Student: What surface of the target does this nanobody cover?

Tutor: It covers a patch of a YqcC family protein from Thiolapillus, made of helices and adjoining loops, where aromatic and aliphatic side chains lie among polar ones.

Student: The target sequence is: MRRQAMKDDYQKLSRYLQRLENELQQLGWWSDLPPDSEAFESTAPFCYDRMTLDQWLQWVFIPSFQAIIDADKPLPEKCAITPMGEISWREESPETVTALISLMHDIDSLVSRHE

The starting nanobody is: EVQLVESGGGLVQPGGSLRLSCAASGRTLSDYNIAWYRQAPGKGRELVAGIIFGTLIIYADSVKGRFTISRDNAKNTLYLQMNSLRPEDTAVYYCVADENGIFTGGPFAPENFDYWGQGTLVTVSS

A model of the two together, with the target as the first chain:
């Protein structure tokens, strides 16, 4: 049961990560040019001092979780990206970010102990 | 766990070239965020170049166009080709690998690297 539930979670998470990429692309928030190299050395949570949240999702969050899945490693015990999205995009129109925020909530729920 | 062993350092004149190698054993480098760091005498450690999640290559501005990071998966080896060397490139060069850390800092935050090689000295002097 634990191994099958973990594999089911990996499959769901992989689909969520692909949808997250697609949503960022549709908004024009997906770039071919990475942040400056010093941004990846940030000691702040979410690299908030050196990256916007969409940059952090593209260049850190998505690739890191895909690497965890690919290596069959345990998921983190906690994931709380939704509050950061609500703060970071508070000035965006709801129609712009509602799908992103909902998807981030689904990711948080899955990683933090839900199927 | 991964072990990292650097080689290829030496004395070279300004404008010269060197190729550093980092041989890994125990684990596959393609599963890590891997990088070259350097530390000049009396200075802090500085990122030179890195490969994040097997695909994304990042260079420090000070080495762009002169240095090339690459890897050979069959040999489980990371390389740094250093061209047009300058005296300010003089440093001990370290191969590093990061196994952890998503939410508390970036993939190349200095405190996130669990695995460091012993270092190889590069001296650029006339």
């Amino acid at each position: 049961m634990r191994r099958q539930a973990m594999k089911d979670d990996y499959q769901k998470l992989s689909r969520y990560l692909q949808r997250l990429e697609n949503e960022l692309q549709q908004l024009g928030w997906w770039s071919d040019l990475p942040p400056d190299s010093e941004a990846f050395e940030s000691t702040a949570p979410f690299c908030y001092d050196r990256m916007t949240l969409d940059q952090w999702l593209q260049w850190v969050f998505i690739p890191s979780f895909q690497a965890i899945i690919d290596a069959d490693k345990p998921l983190p015990e906690k994931c709380a990206i939704t509050p950061m999205g609500e703060i970071s995009w508070r000035e965006e129109s709801p129609e712009t970010v509602t799908a992103l925020i909902s998807l981030m909530h689904d990711i948080d729920s899955l990683v933090s102990r839900h199927e | 766990e991964v072990q990292l062993v650097e080689s290829g350092g030496g004395l070279v004149q300004p404008g010269g070239s060197l190729r550093l190698s980092c041989a890994a054993s125990g684990r596959t480098l393609s599963d890590y965020n891997i990088a070259w760091y350097r530390q000049a005498p009396g200075k802090g450690r500085e990122l030179v170049a890195g490969i994040i999640f097997g695909t994304l290559i990042i260079y420090a501005d000070s080495v762009k166009g002169r240095f090339t990071i690459s890897r050979d998966n069959a040999k489980n080896t990371l390389y740094l080709q250093m061209n047009s060397l300058r005296p300010e490139d003089t440093a001990v060069y370290y191969c590093v690998a990061d196994e952890n850390g998503i939410f508390t800092g970036g993939p190349f935050a200095p405190e996130n690297f669990d695995y460091w090689g012993q270092g190889t000295l590069v001296t650029v002097s006339s």

How should I read the results?

Tutor: Every structure and every shift in binding comes from computation, not measurement. Residues are numbered sequentially along each chain, without an antibody scheme. Each step is compared with the best design so far, called the reference.

Student: The first swap is Phe108 to Tyr, in the binder's CDR3 loop. This phenylalanine rests against target Phe40 and Glu41, with a backbone hydrogen bond to Phe40. What happens?

Tutor: The swap is predicted to weaken binding. The variant has no reliably placed complex, so its contacts are unknown, but there may be too little room for the added hydroxyl.

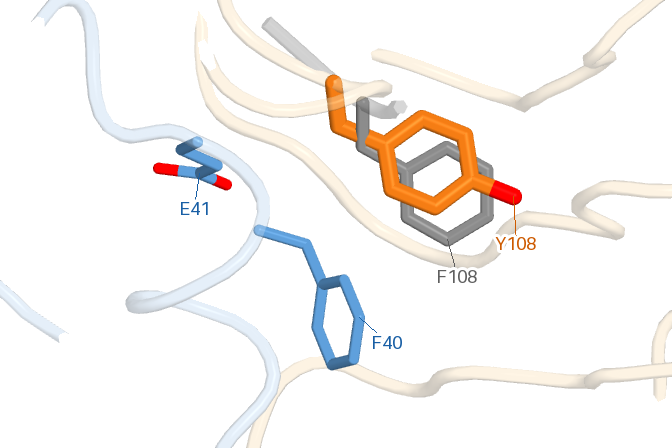
Binder Phe108 to Tyr beside target Phe40 and Glu41, with the old side chain gray, the new one orange and target residues blue. The close-ups each come from a single predicted structure, whose polar contacts are dashed; the discussion ignores those that don't recur across predictions.

Student: Binder Gly106 shares a backbone hydrogen bond with Ser42, in a target loop. What about Gly106 to Tyr?

Tutor: Weaker binding is predicted, and the binder's placement is uncertain. Having no side chain, glycine probably lets the two backbones approach closely.

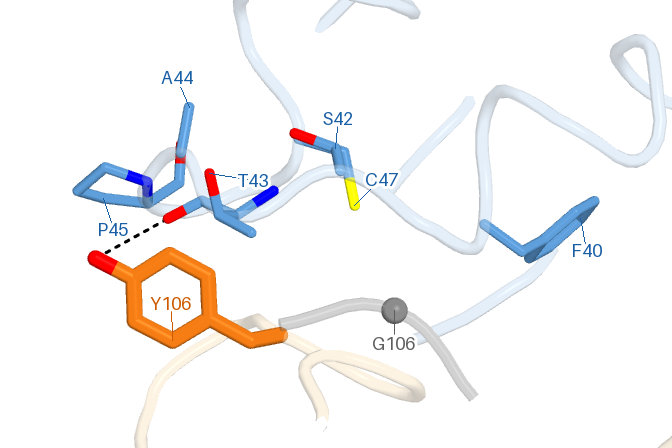
Binder Gly106 to Tyr, with target Phe40, Ser42, Thr43 and Ala44.

Student: Its neighbour only grazes target Ser42, Thr43, Ala44 and Cys47. How does Gly105 to Tyr fare?

Tutor: It is also predicted to weaken binding, with no trustworthy structure to inspect. Light contact need not mean spare room, and the loop may need backbone angles that favor glycine.

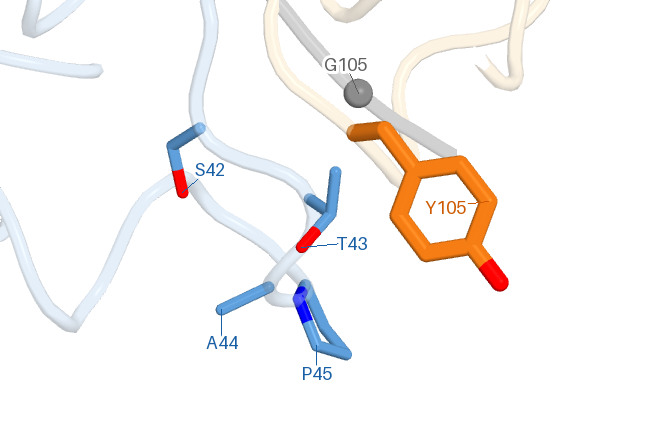
Binder Gly105 to Tyr, with target Ser42, Thr43, Ala44 and Pro45.

Student: Back at the glycine bonded to target Ser42, what does Gly106 to Glu do?

Tutor: Predicted binding weakens, and the docking is unclear. Since a flexible, charged side chain loses just as an aromatic one does, I suspect limited space or backbone shape.

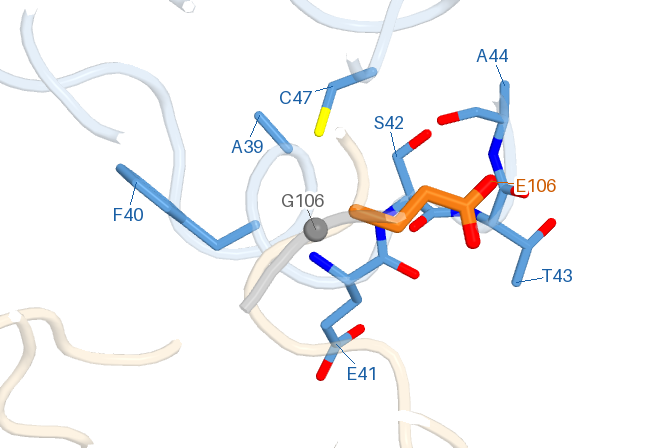
Binder Gly106 to Glu, laid onto the reference pose near target Phe40, Glu41 and Ser42.

Student: Binder Thr104 brushes target Thr43, Ala44 and Pro45. What follows from Thr104 to Gly?

Tutor: Binding is predicted to stay about the same, so the reference stands. Glycine keeps only a faint contact with target Thr43, suggesting that the threonine side chain contributes little.

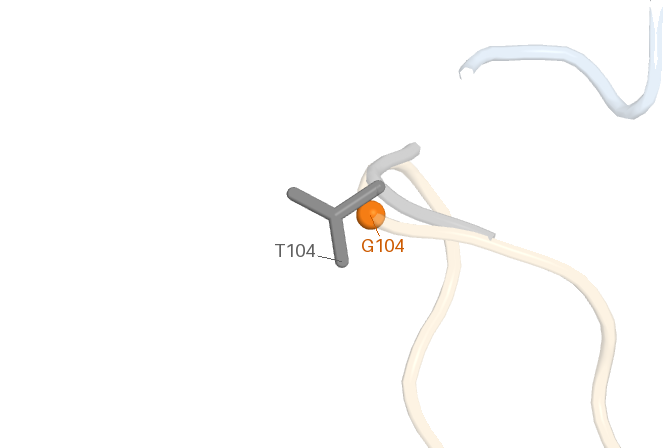
Binder Thr104 to Gly, with no target residue close enough to be drawn.

Student: Binder Phe103 lies against target Trp56, Phe61, Phe65, Pro76 and Cys79, and its backbone bonds to that of Phe46. And Phe103 to Pro?

Tutor: Predicted binding hardly moves, and the swap is not kept. Proline touches just target Val60, but binder Ile102 gains target Ile68 and Pro76, while binder Thr104 takes over the bond to Phe46. These neighbours may make up for the lost ring.

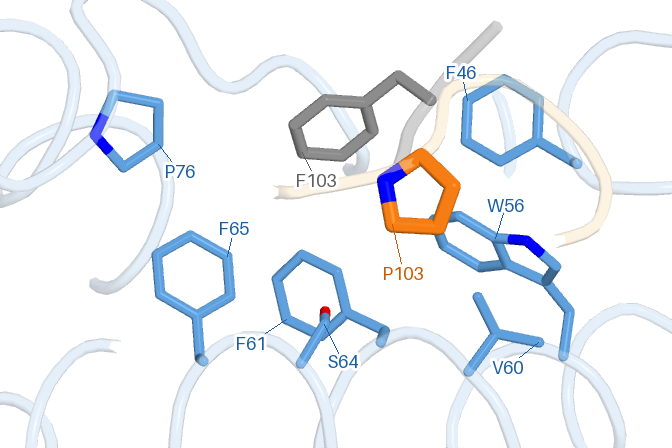
Binder Phe103 to Pro, with target Phe46, Trp56, Val60, Phe61 and Phe65.

Student: What about Gly106 to Phe, again at the backbone contact with target Ser42?

Tutor: This is predicted to weaken binding, and no dependable arrangement emerges. Tyrosine, glutamate and phenylalanine all fit the idea of a cramped position, though small replacements remain untested.

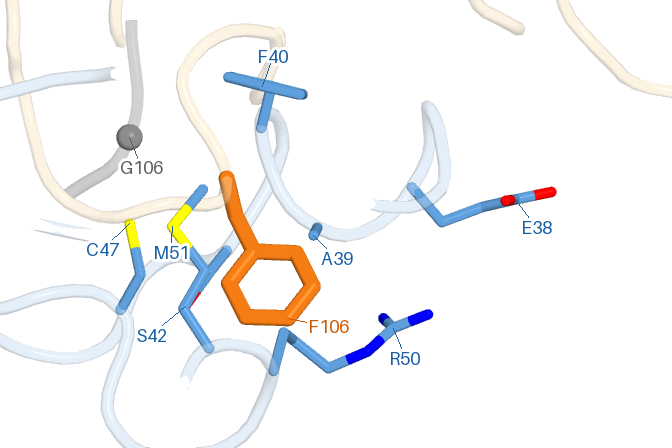
Binder Gly106 to Phe, laid onto the reference pose near target Ala39, Phe40, Ser42 and Cys47.

Student: The next step is Phe108 to Leu, replacing the ring that meets target Phe40 and Glu41. How does it compare?

Tutor: It is predicted to strengthen binding greatly, and becomes the reference. Leucine keeps the backbone bond and the packing with target Phe40, while binder Ala109 now meets Glu41. Binder Ile102 also gains target Trp56 and Phe61. A smaller hydrophobic side chain may let the whole loop settle better than either aromatic ring does.

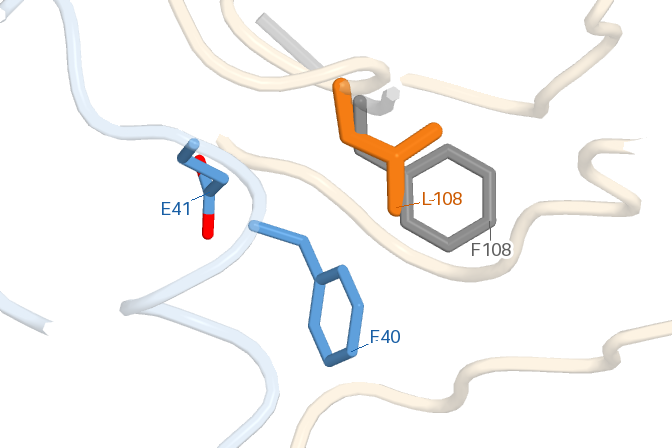
Binder Phe108 to Leu, with target Phe40 and Glu41.

Student: With Leu108 in place, binder Phe103 contacts target Phe46, Trp56, Phe61, Phe65 and Cys79, and still bonds to Phe46. What does Phe103 to Pro do now?

Tutor: Here it is predicted to weaken binding. Proline again touches only target Val60, and binder Ile102 trades target Trp56 and Val60 for Ile68 and Pro76. Proline lacks both an aromatic ring and a backbone hydrogen to donate, and perhaps a better seated loop has more to lose. A swap that is neutral in one design can be costly in another.

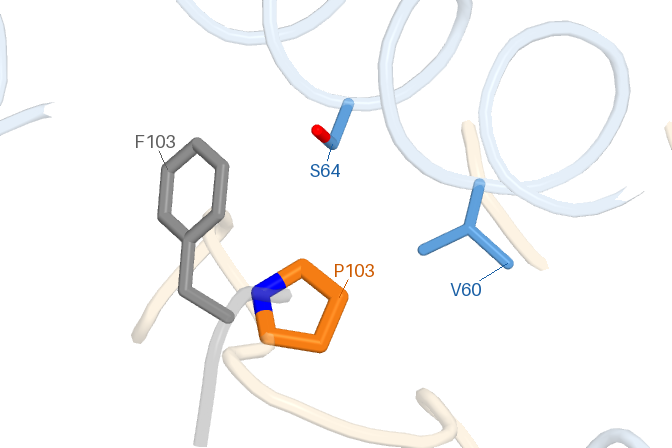
Binder Phe103 to Pro, with the old binder laid onto the new pose near target Val60 and Ser64.

Student: Binder Pro110 just skims target Glu41. What comes of Pro110 to Arg?

Tutor: The prediction is essentially unchanged, so proline stays. Arginine could in principle pair with glutamate, but it makes no lasting target contact and may simply face solvent.

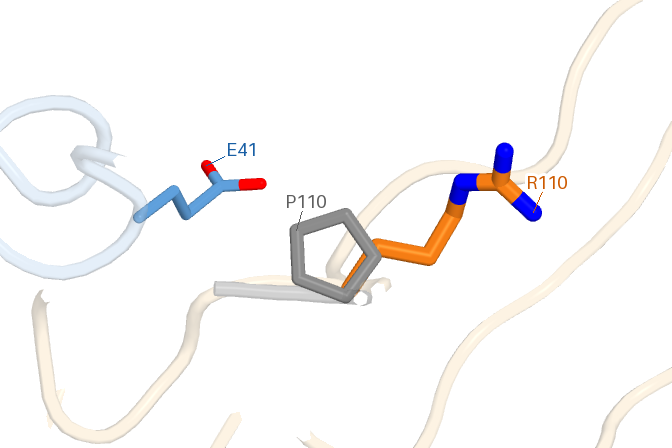
Binder Pro110 to Arg, with target Glu41.

Student: Binder Pro107 sits against target Phe40 and Val60. How about Pro107 to Val?

Tutor: Much weaker binding is predicted. Valine keeps Val60 but replaces the packing against Phe40 with a backbone hydrogen bond. Binder Thr104 gains a bond to target Phe46, while binder Ile102 loses target Trp56, Val60 and Phe61. Proline's rigid ring probably holds the loop in a shape that packs well, which extra hydrogen bonds do not seem to replace.

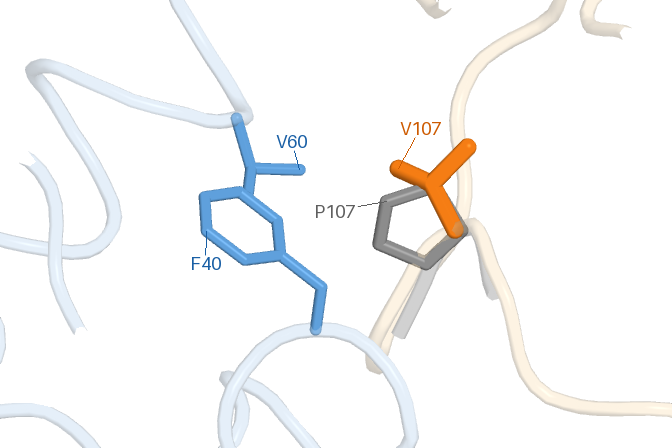
Binder Pro107 to Val, with target Phe40 and Val60.

Student: Earlier in CDR3, Asn100 has no stable contact with the target. What does Asn100 to Phe give?

Tutor: This swap is predicted to strengthen binding, and joins Leu108 in the reference. The ring lies on target Ala67 and Ala71, whose small side chains plausibly leave a flat, nonpolar spot on the helix. Binder Ile102 shifts from target Trp56 and Val60 to Ile68 and Pro76, binder Thr104 bonds to target Phe46, and binder Asp31 loses a hydrogen bond to target Lys73. The benefit may therefore involve more than the ring's own contacts.

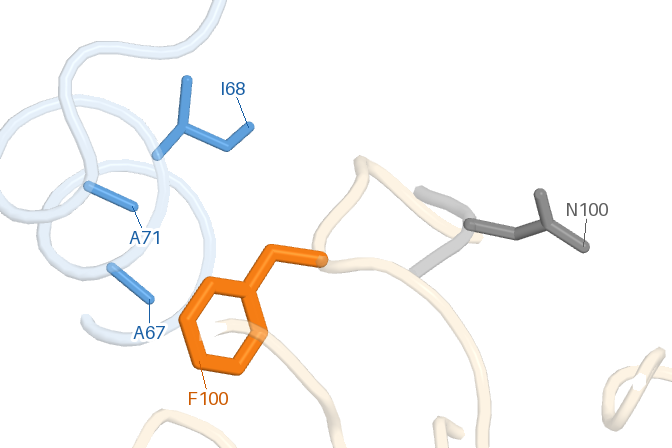
Binder Asn100 to Phe, with the old binder laid onto the new pose near target Ala67, Ile68 and Ala71.

Student: Binder Leu108 touches target Phe40 and bonds to its backbone. What if Leu108 to Phe restores the starting residue?

Tutor: Predicted binding weakens sharply, so leucine remains. The ring keeps both interactions and adds target Glu41. The contacts alone do not explain the loss, but it agrees with a preference for the smaller side chain.

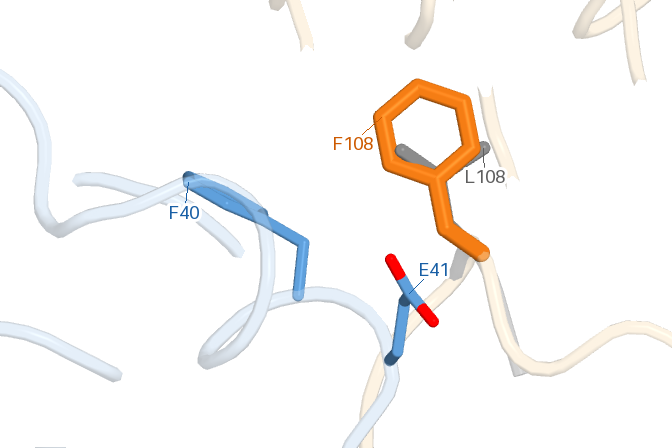
Binder Leu108 to Phe, with target Phe40 and Glu41.

Student: Binder Ile102 now nestles among target Ser64, Phe65, Ile68 and Pro76. What about Ile102 to Val?

Tutor: No real change in binding is predicted, and isoleucine is retained. Valine, one carbon smaller, keeps Phe65 and Pro76, which may be the contacts that matter most.

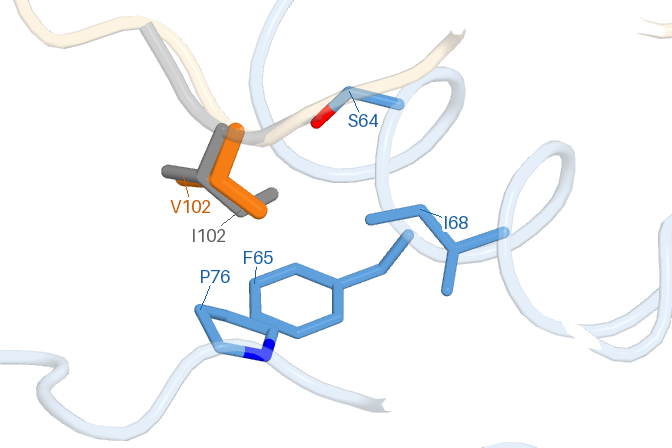
Binder Ile102 to Val, with target Ser64, Phe65, Ile68 and Pro76.

Student: Binder Ala109 lightly touches the target from Phe40 through Thr43. How does Ala109 to Leu do?

Tutor: It comes out about level in predicted binding, so alanine stays. Leucine meets target Glu41 and Thr43, binder Glu99 forms a salt bridge with target Lys73, and binder Gly101 bonds to target Ser64. However, binder Ile102 loses target Ser64 and Ile68, and binder Thr104 loses its bond to target Phe46. The gains and losses may cancel.

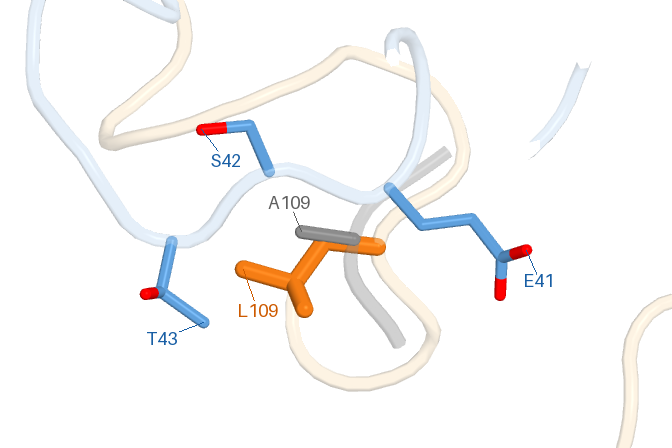
Binder Ala109 to Leu, with target Glu41, Ser42 and Thr43.

Student: And Phe100 to Trp, where the binder's ring covers target Ala67 and Ala71?

Tutor: That is predicted to weaken binding substantially. Tryptophan keeps Ala67 but meets Ile68 and Lys73 in place of Ala71. Binder Ile102 moves from target Ile68 and Pro76 to Trp56, Val60 and Phe61, and the bond from binder Thr104 to target Phe46 disappears. The larger ring may fit the alanine patch poorly and displace its neighbours.

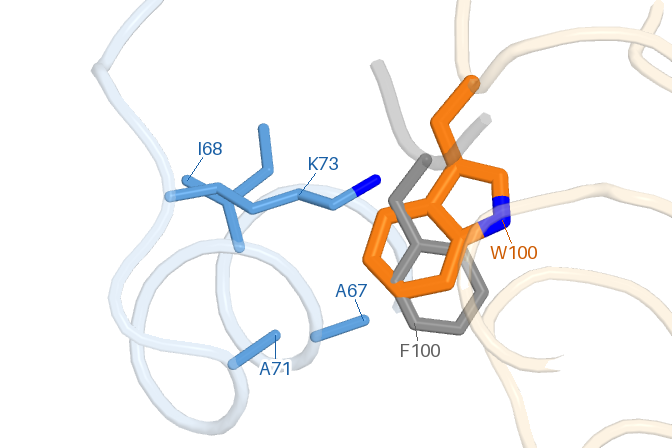
Binder Phe100 to Trp, with target Ala67, Ile68, Ala71 and Lys73.

Student: Which design ranks best overall?

Tutor: The one carrying Phe108 to Leu and Asn100 to Phe. It is predicted to bind far more strongly than the start, and its interface is modelled with confidence.

Its sequence is: EVQLVESGGGLVQPGGSLRLSCAASGRTLSDYNIAWYRQAPGKGRELVAGIIFGTLIIYADSVKGRFTISRDNAKNTLYLQMNSLRPEDTAVYYCVADEFGIFTGGPLAPENFDYWGQGTLVTVSS

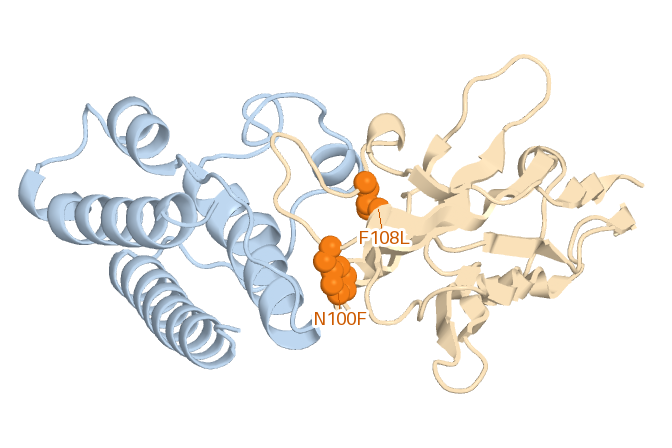
The final complex, with the target pale blue, the binder pale orange and the changed side chains, Phe100 and Leu108, as orange spheres.

Student: So what does this target want from a binder?

Tutor: The predictions favor closely fitted hydrophobic side chains, along with backbone hydrogen bonds from binder Thr104, Gly106 and Leu108 to target Phe46, Ser42 and Phe40, respectively. Target Phe40 is the hub, surrounded by Pro107 and Leu108 from CDR3 and by Ile52, Leu56 and Ile58 from CDR2. Binder Phe53 covers target Val60, Pro63 and Ser64, and framework Leu47 meets target Glu41, although no swap tests CDR2 or the framework.

Within CDR3, they favor leucine at 108, rigid proline at 107, phenylalanine at 100 over the target's alanines, and a branched aliphatic residue at 102. Positions 104, 109 and 110 tolerate the swaps tried, without gain. The predictions argue against large side chains in place of Gly105 or Gly106, aromatic rings at 108, tryptophan at 100, and proline at 103 once Leu108 is present.